A lysine juts from a helix of the target, offering a binder both a positive charge and a greasy stalk, with nonpolar and acidic residues nearby. The target is the small ribosomal subunit protein uS4 N-terminal domain-containing protein from Dictyostelia, possibly just one domain of it.

Target sequence: MRPLKYHEQKLLKKTNFQHYRRENQKDVVNIGKFGLKGKEEYSQYTKLVLQYKKVLNEISDLDDKDPVKQKLLNDLADKLYNMGVIDLKQPSELVKVNAASFCRRRAVVMLVKKKFAEHLTQSFGLLSHGHIRIGPEVIQDPALIITRKSEDLLTWVNGSMKKKVQEYNGILDDYDLNN

The starting design is a 65-residue minibinder with two helices: MSEREEFMEEQRELFEEVKEYLEEEAEEDDGDGGRRRRRSRRVIRIFRARLQVMMELMQLINYFQ

Co-folded model of the target and the binder:
């Protein structure tokens, strides 16, 4: 086998097969971790986050002492905080936003986080069978993003409580279905 | 008023505040009118781009239930 030519060696050095495999593995892990239907659903999040970051960069290019810059950043931080995407209502959190930030707020993921379910399979079942509501509204969409306000109103539907009460040997109590 | 209408009203109010700041700076700085006009156009473009991304994110996540 003859030695590789310079341009062939340079091409091999530019080809980063291991970085390509790592990025694909991360996407597959995230798709499973967040209960996504596949890469297509995940890419919807990543595409919008890319557009978000472009706008954030344009805002960041404004003068730091410009009150318009601060107004735009504060409103954006307020909206993302209310969605639950960022943990602190302040502009410094805006750069930390990625696709996972939104995916962690999906209903199917939030039910596991809030201990309504032990794992994603059970969480999907609870949603599909209509056992979960936000305030007066039953939710069934696993992709629904749970805002901070909705999180406070997240609870069991009466039917789920009836099953629990019936296991209590036939005494029907008035139970905590109101939230 | 729907959550979408409330959001849009909040954004209109923010836009008017931004316009007031641009006008106030123009009155205080009597220098380069061309510079003021370019800054105003840039800020308005950024505001619109920001609003569009926010609407698309909120629609993707079904925020306006």
């Amino acid at each position: 086998m003859r030695p590789l030519k310079y341009h062939e060696q340079k091409l091999l050095k530019k080809t980063n097969f291991q970085h390509y495999r790592r990025e694909n593995q991360k996407d597959v892990v995230n798709i499973g971790k967040f209960g996504l239907k596949g890469k297509e659903e995940y890419s919807q999040y990543t595409k919008l986050v890319l557009q978000y970051k472009k706008v954030l960069n344009e805002i960041s290019d404004l003068d730091d002492k410009d009150p318009v810059k601060q107004k735009l950043l504060n409103d954006l931080a307020d909206k993302l905080y209310n969605m639950g995407v960022i943990d602190l209502k302040q502009p410094s959190e805006l750069v930390k936003v990625n696709a996972a930030s939104f995916c962690r707020r999906r209903a199917v993921v939030m039910l596991v986080k809030k201990k309504f379910a032990e794992h994603l399979t059970q969480s999907f079942g609870l949603l599909s069978h209509g056992h979960i509501r936000i305030g007066p509204e039953v939710i069934q969409d696993p992709a629904l993003i749970i805002t901070r306000k909705s999180e406070d109103l997240l609870t069991w539907v009466n039917g789920s409580m009836k099953k629990k009460v019936q296991e209590y040997n036939g005494i029907l109590d008035d139970y905590d279905l109101n939230n | 008023m729907s959550e979408r209408e409330e959001f849009m009203e909040e954004q209109r109010e923010l836009f008017e505040e931004v316009k007031e700041y641009l006008e106030e700076e123009a009155e205080e700085d009597d220098g380069d009118g061309g510079r003021r006009r370019r800054r105003s156009r840039r800020v308005i473009r950024i505001f619109r781009a920001r609003l569009q991304v926010m609407m698309e994110l909120m629609q993707l996540i079904n925020y306006f239930q």

That lysine is the target's K79. Each variant is built from and compared with the incumbent, the best design so far. Changed residues belong to the binder, and the partners they touch belong to the target. All structures and outcomes here come from computation, not experiment.

## Variant 1

Problem: In the second helix, A49 grazes the target's V55, while M54 rests on L76 and K79. What does A49M+M54S do?

Solution: The modelled interface deteriorates sharply. M49 reaches the target's K54, V55 and E58, but S54 leaves L76 and only brushes K79. The lost nonpolar bulk probably outweighs the gain.

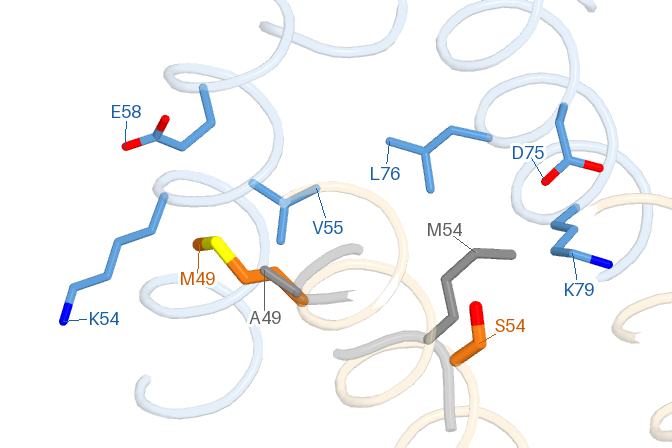
A49M+M54S near the target's V55, L76 and K79, with old side chains gray, new ones orange and target residues blue. Throughout, dashed lines are the polar contacts of just the one model drawn; the text follows the consensus of the predictions, so the two can differ.

## Variant 2

Problem: E10 forms a salt bridge with the target's K79, I46 lies against E58 and L62, and F47 meets L72. How does E10Q+I46L+F47Y fare?

Solution: Predicted binding is much weaker. All keep their partners, though Q10 offers only a hydrogen bond. The lost charge or tyrosine's hydroxyl near a leucine may cost something, but the contacts explain little.

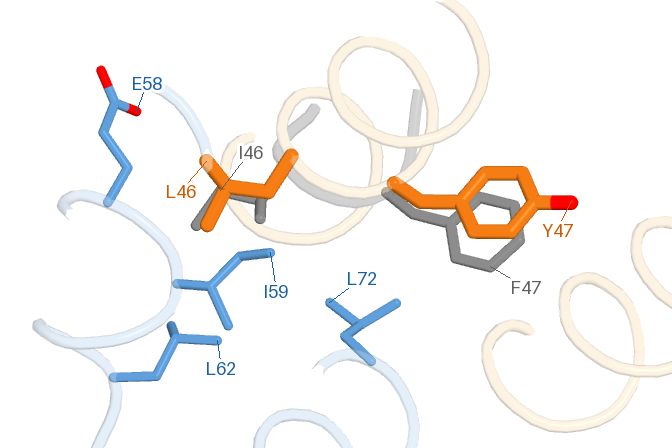
I46L+F47Y beside the target's E58, L62 and L72.

## Variant 3

Problem: F7 touches the target's K79, V18 touches V68 and F47 touches L72, while E25 has no steady partner. What follows from F7M+V18A+E25Q+F47Q?

Solution: Predicted binding is far weaker, with no reliable placement of the binder. Shrinking V18 and making F47 polar plausibly remove needed nonpolar surface.

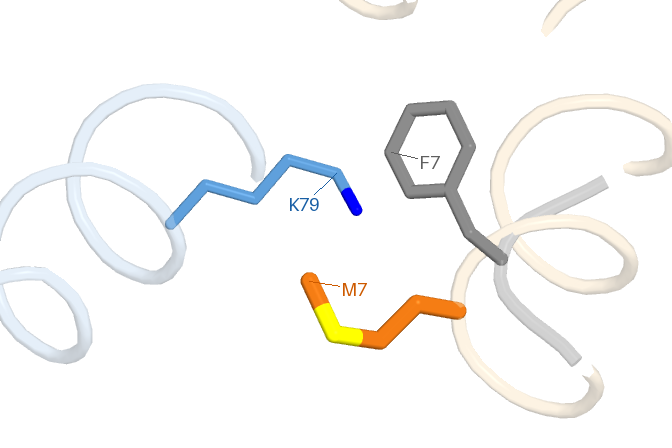
F7M beside the target's K79.

## Variant 4

Problem: E10 and E17 pair with the target's K79 and K71, L14 leans on D75, and F47 on L72. What about E10Q+L14V+E17I+F47D?

Solution: The modelled interface deteriorates so much that the binder's position becomes uncertain. Both lysines lose acidic partners and a charge replaces a ring beside leucine; either could be responsible.

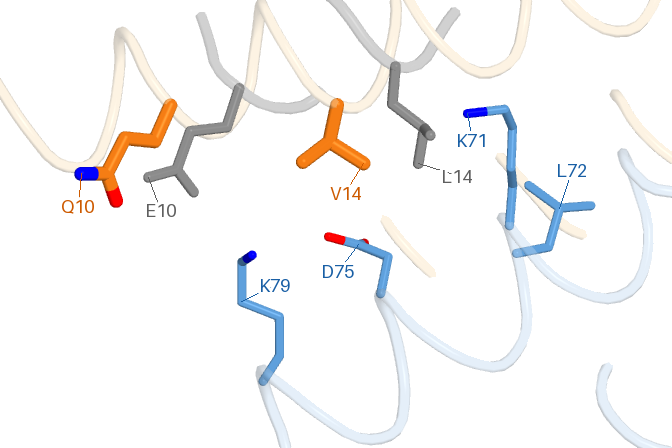
L14V+E10Q overlaid on the earlier pose, near the target's D75 and K79.

## Variant 5

Problem: L14 contacts the target's D75, V18 contacts V68, and I61 sits on M83 and I145. Where does L14K+V18I+I61T lead?

Solution: Predicted binding is about the same, and the incumbent stays. K14 forms a salt bridge with D75, I18 adds K71 and T61 adds T147. However, the binder's F7, E10 and Q11 lose their contacts with K79 or D75, perhaps cancelling the gains.

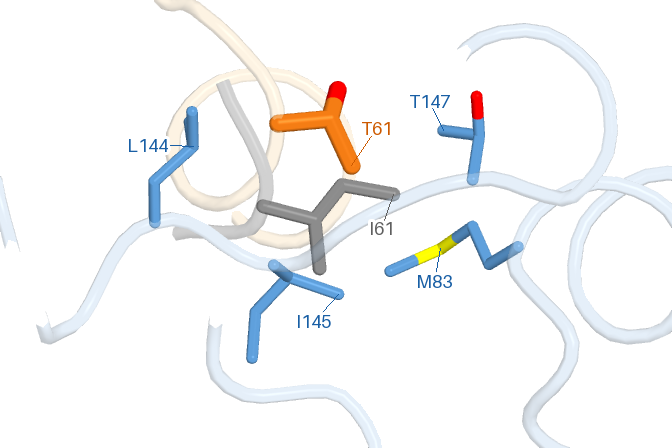
I61T by the target's M83, I145 and T147, with the old binder overlaid on the new pose.

## Variant 6

Problem: Y21 covers the target's P67 and V68, and L57 meets L48 and F102. What comes of Y21I+L57F?

Solution: The modelled interface improves, making this the incumbent. I21 adds K71, while F57 adds Y52, L80 and M83. Nearby, the binder's L60 gains a backbone hydrogen bond with I145. The ring probably fills a nonpolar pocket more fully, though neither change is tested alone.

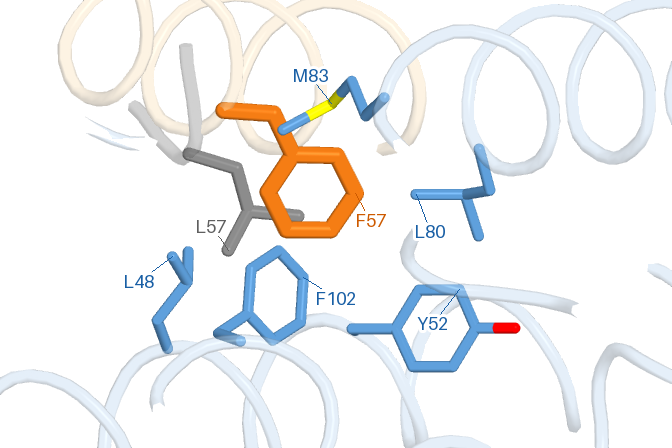
L57F among the target's L48, Y52, L80, M83 and F102.

## Variant 7

Problem: R39 pairs with the target's D66, and I46 touches E58 and L62. I61 contacts M83, I145 and T147, and Y63, in the tail, meets E137 and L144. How does R39Y+I46L+I61W+Y63E compare?

Solution: Predicted binding is much weaker, and no dependable pose emerges. Possible causes include the lost salt bridge, crowding by tryptophan, and repulsion between E63 and the target's E137.

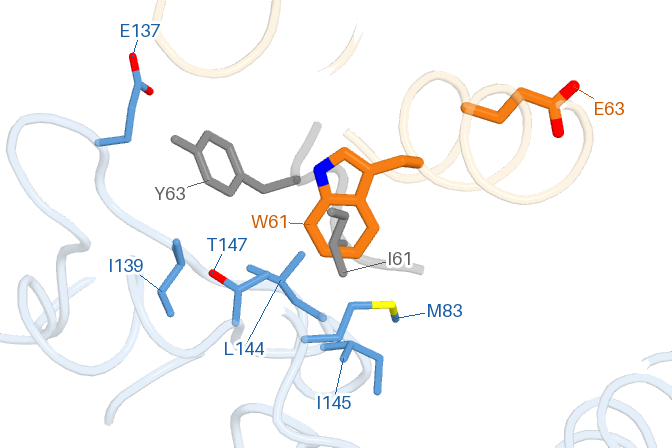
I61W+Y63E overlaid on the earlier pose, near the target's M83, E137 and I145.

## Variant 8

Problem: E17 pairs with the target's K71, and F47 rests on L72. What happens when E17D+F47V shortens both?

Solution: The modelled interface deteriorates. D17 keeps the salt bridge and V47 still touches L72, but the binder's I21 loses K71. Valine may fill the space less well than a ring.

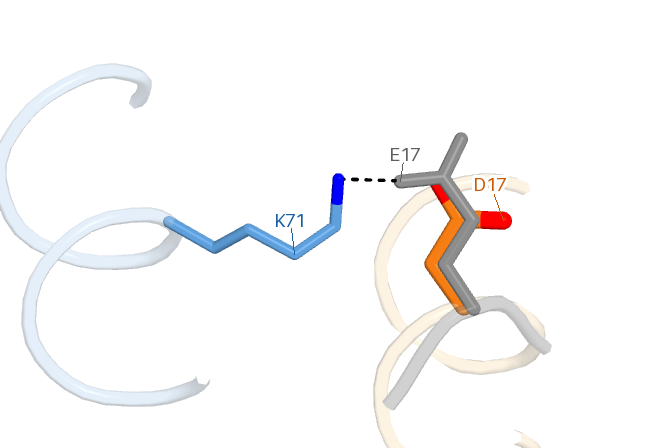
E17D beside the target's K71.

## Variant 9

Problem: E17 pairs with the target's K71, and F57 nestles among L48, Y52, L80, M83 and F102. What does E17D+F57I do?

Solution: Predicted binding holds roughly level, so the incumbent remains. D17 retains its bridge. I57 gives up Y52 and L80 but keeps the rest, suggesting that the pocket accepts different hydrocarbon shapes. The result also points toward F47V as the previous variant's liability.

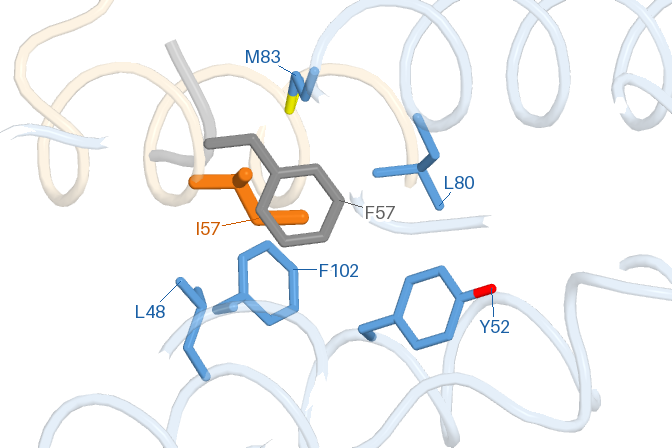
F57I among the target's L48, M83 and F102.

## Variant 10

Problem: I46 lies against the target's E58 and L62, while the binder's N62 skims L144. What is the effect of I46Q+N62Q?

Solution: A steep deterioration of the modelled interface leaves the pose unresolved. The likelier cause is a polar amide at position 46, facing leucine, since N62 has little contact to lose.

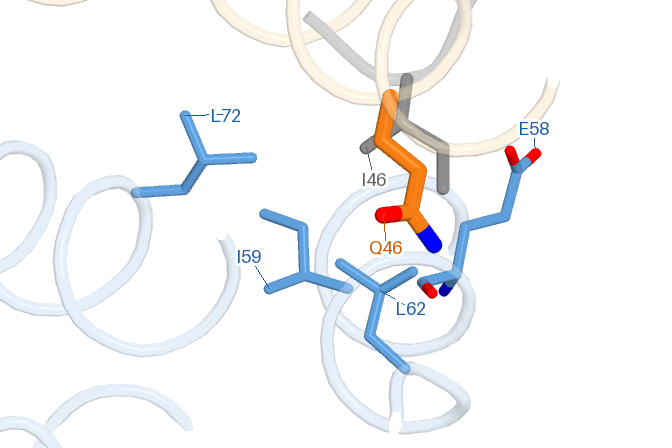
I46Q overlaid on the earlier pose, by the target's I59, L62 and L72.

## Variant 11

Problem: E10 and R45 form salt bridges with the target's K79 and E58. What if E10V+R45Q neutralizes both?

Solution: Predicted binding is far weaker, without a trustworthy pose. Removing both charges may cost the binder attractions that help orient it, although their separate roles are unknown.

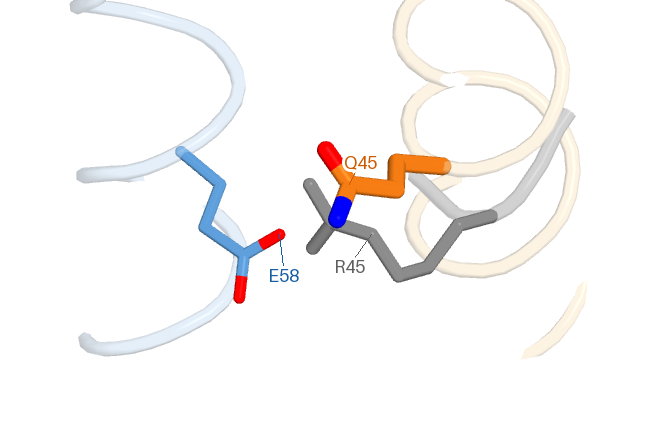
R45Q overlaid on the earlier pose, beside the target's E58.

## Variant 12

Problem: A49 grazes the target's V55, Y63 touches E137 and L144, and F64 has no lasting contact. How does A49R+Y63G+F64E turn out?

Solution: The modelled interface is about as good, and the incumbent stands. R49 takes over the bridge to E58 from the binder's R45. G63 only skims D141 and L144, and E64 stays free, so the tail's rings seem dispensable here.

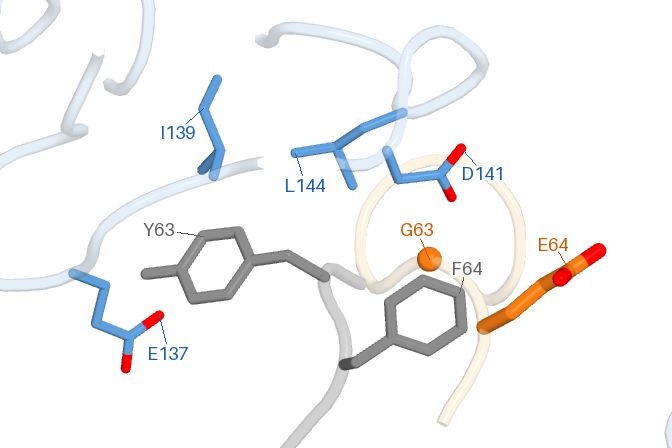
Y63G+F64E near the target's E137, D141 and L144.

## Variant 13

Problem: L14 leans on the target's D75, and F57 occupies the pocket around L48, L80 and F102. What does L14V+F57Y bring?

Solution: Predicted binding becomes much weaker, and the binder has no convincing placement. Burying a hydroxyl may be costly, but valine also suits helices poorly, and L14V appears in variant 4 with a similar result.

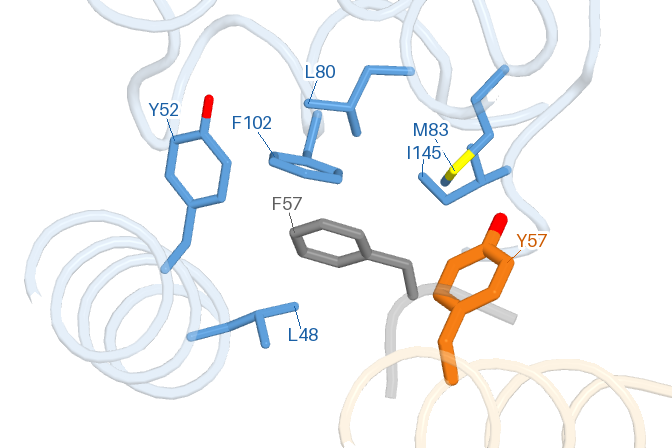
F57Y overlaid on the earlier pose, among the target's L48, L80 and F102.

## Variant 14

Problem: V18 touches the target's V68, I46 touches E58 and L62, and M58 now lacks a steady partner. What about V18I+I46L+M58Q?

Solution: Predicted binding is stronger, and this becomes the incumbent. I18 adds L72, L46 adds I59 and L72, and Q58 hydrogen-bonds to K79. These gains apparently outweigh losing F47's contact and the bridges from E10 and R45. I46L also appears in variants 2 and 7, so its companions evidently matter.

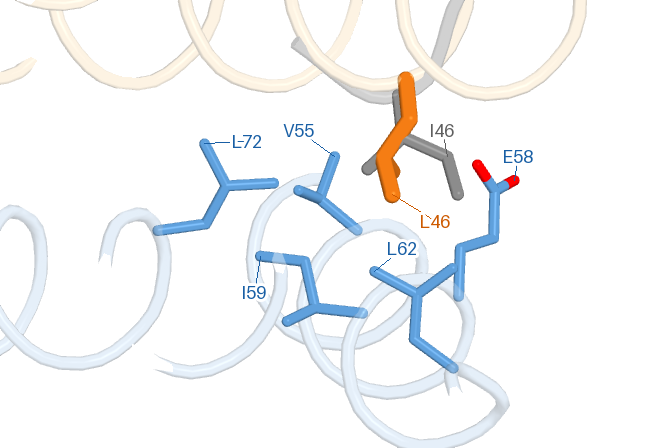
I46L among the target's E58, I59, L62 and L72.

## Variant 15

Problem: R50 lies along the target's V55, I59 and L72 and pairs with D75. R42 brushes E58, D61 and L62, while E16 and K19 have no steady partners. How does E16R+K19L+R42E+R50H perform?

Solution: The modelled interface improves, giving a new incumbent. H50 fits against L72, D75 and L76 and hydrogen-bonds to D75, and the binder's R45 regains E58. A compact polar ring may suit this mixed surface. The other changed residues make no steady contact but could help indirectly.

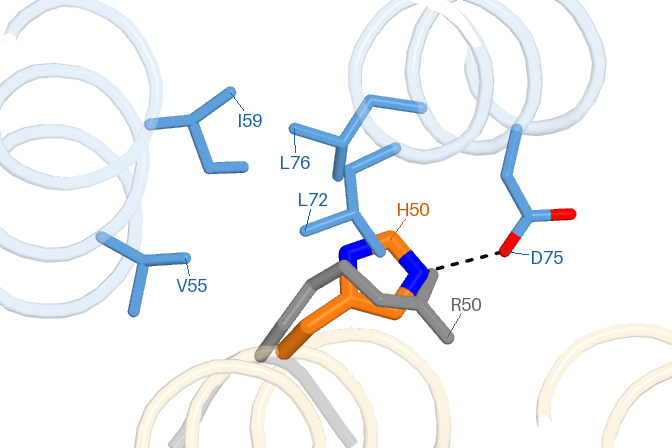
R50H beside the target's L72, D75 and L76.

## Variant 16

Problem: E17 pairs with the target's K71, and M54 touches D75, L76 and K79. Q58 hydrogen-bonds to K79, and Y63 meets I134, E137 and L144. What follows from E17N+M54F+Q58N+Y63L?

Solution: The modelled interface deteriorates greatly. F54 keeps only L76, and the other changed residues lose steady contact. Giving up these holds on both lysines is a likely cause.

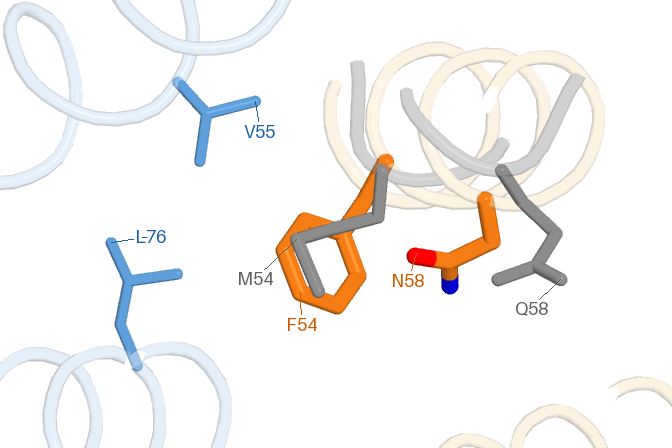
M54F+Q58N near the target's V55 and L76, with the old binder overlaid on the new pose.

## Variant 17

Problem: L14 touches the target's K71 and D75, R45 pairs with E58, and L46 sits among E58, I59, L62 and L72. What does L14K+R45Q+L46H do?

Solution: Predicted binding is far weaker, with no settled pose. L14K is tolerated in variant 5, so suspicion falls on the polar ring at 46 and the lost charge at 45.

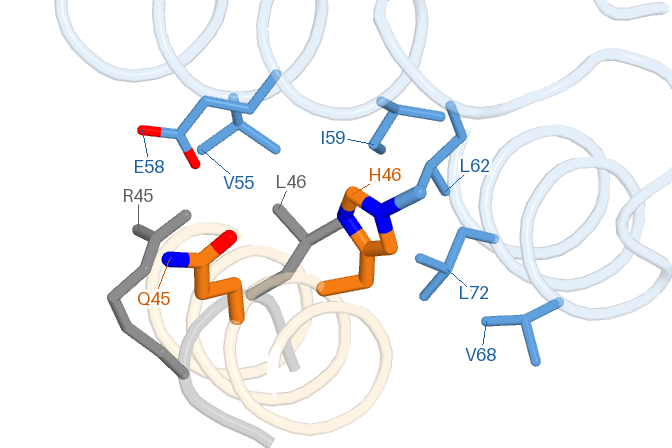
L46H+R45Q near the target's E58, I59, L62 and L72.

## What the target wants

The best design is variant 15, which also carries the changes of variants 6 and 14. Its modelled interface is confident, and its predicted binding is far stronger than the starting design's.

Final sequence: MSEREEFMEEQRELFREILEILEEEAEEDDGDGGRRRRRSREVIRLFRAHLQVMMEFQQLINYFQ

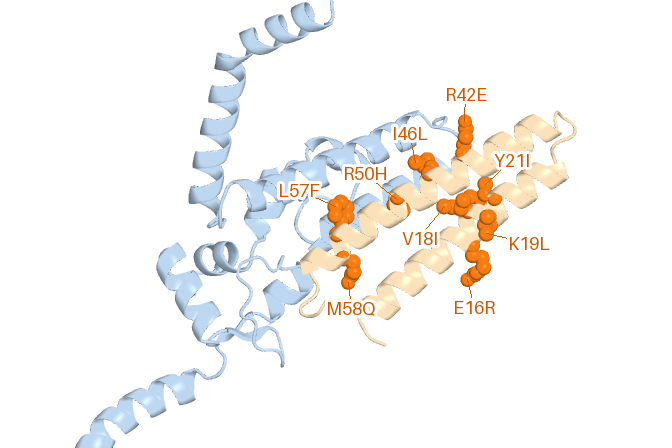
The final complex, with the target pale blue, the binder pale orange and changed side chains as orange spheres.

The predictions favor a mostly nonpolar face on the binder's second helix. It has leucine at 46 against the target's I59, L62 and L72, methionine at 54 over L76 and K79, and phenylalanine or isoleucine at 57 against L48, M83 and F102. The binder's L60 and I61 extend this face to I145, while L14 and I21 on its first helix cover the target's D75, K71 and V68.

Around that core, the models favor matched polar partners: an acid at 17 for the target's K71, histidine at 50 for D75, glutamine at 58 for K79, and arginines at 39 for D66 and at 45 or 49 for E58.

They argue against polar residues at 46, replacing F47 or M54, tyrosine at 57, valine at 14, and removing several salt-bridging charges at once. Because changes always come in groups, each preference remains an inference.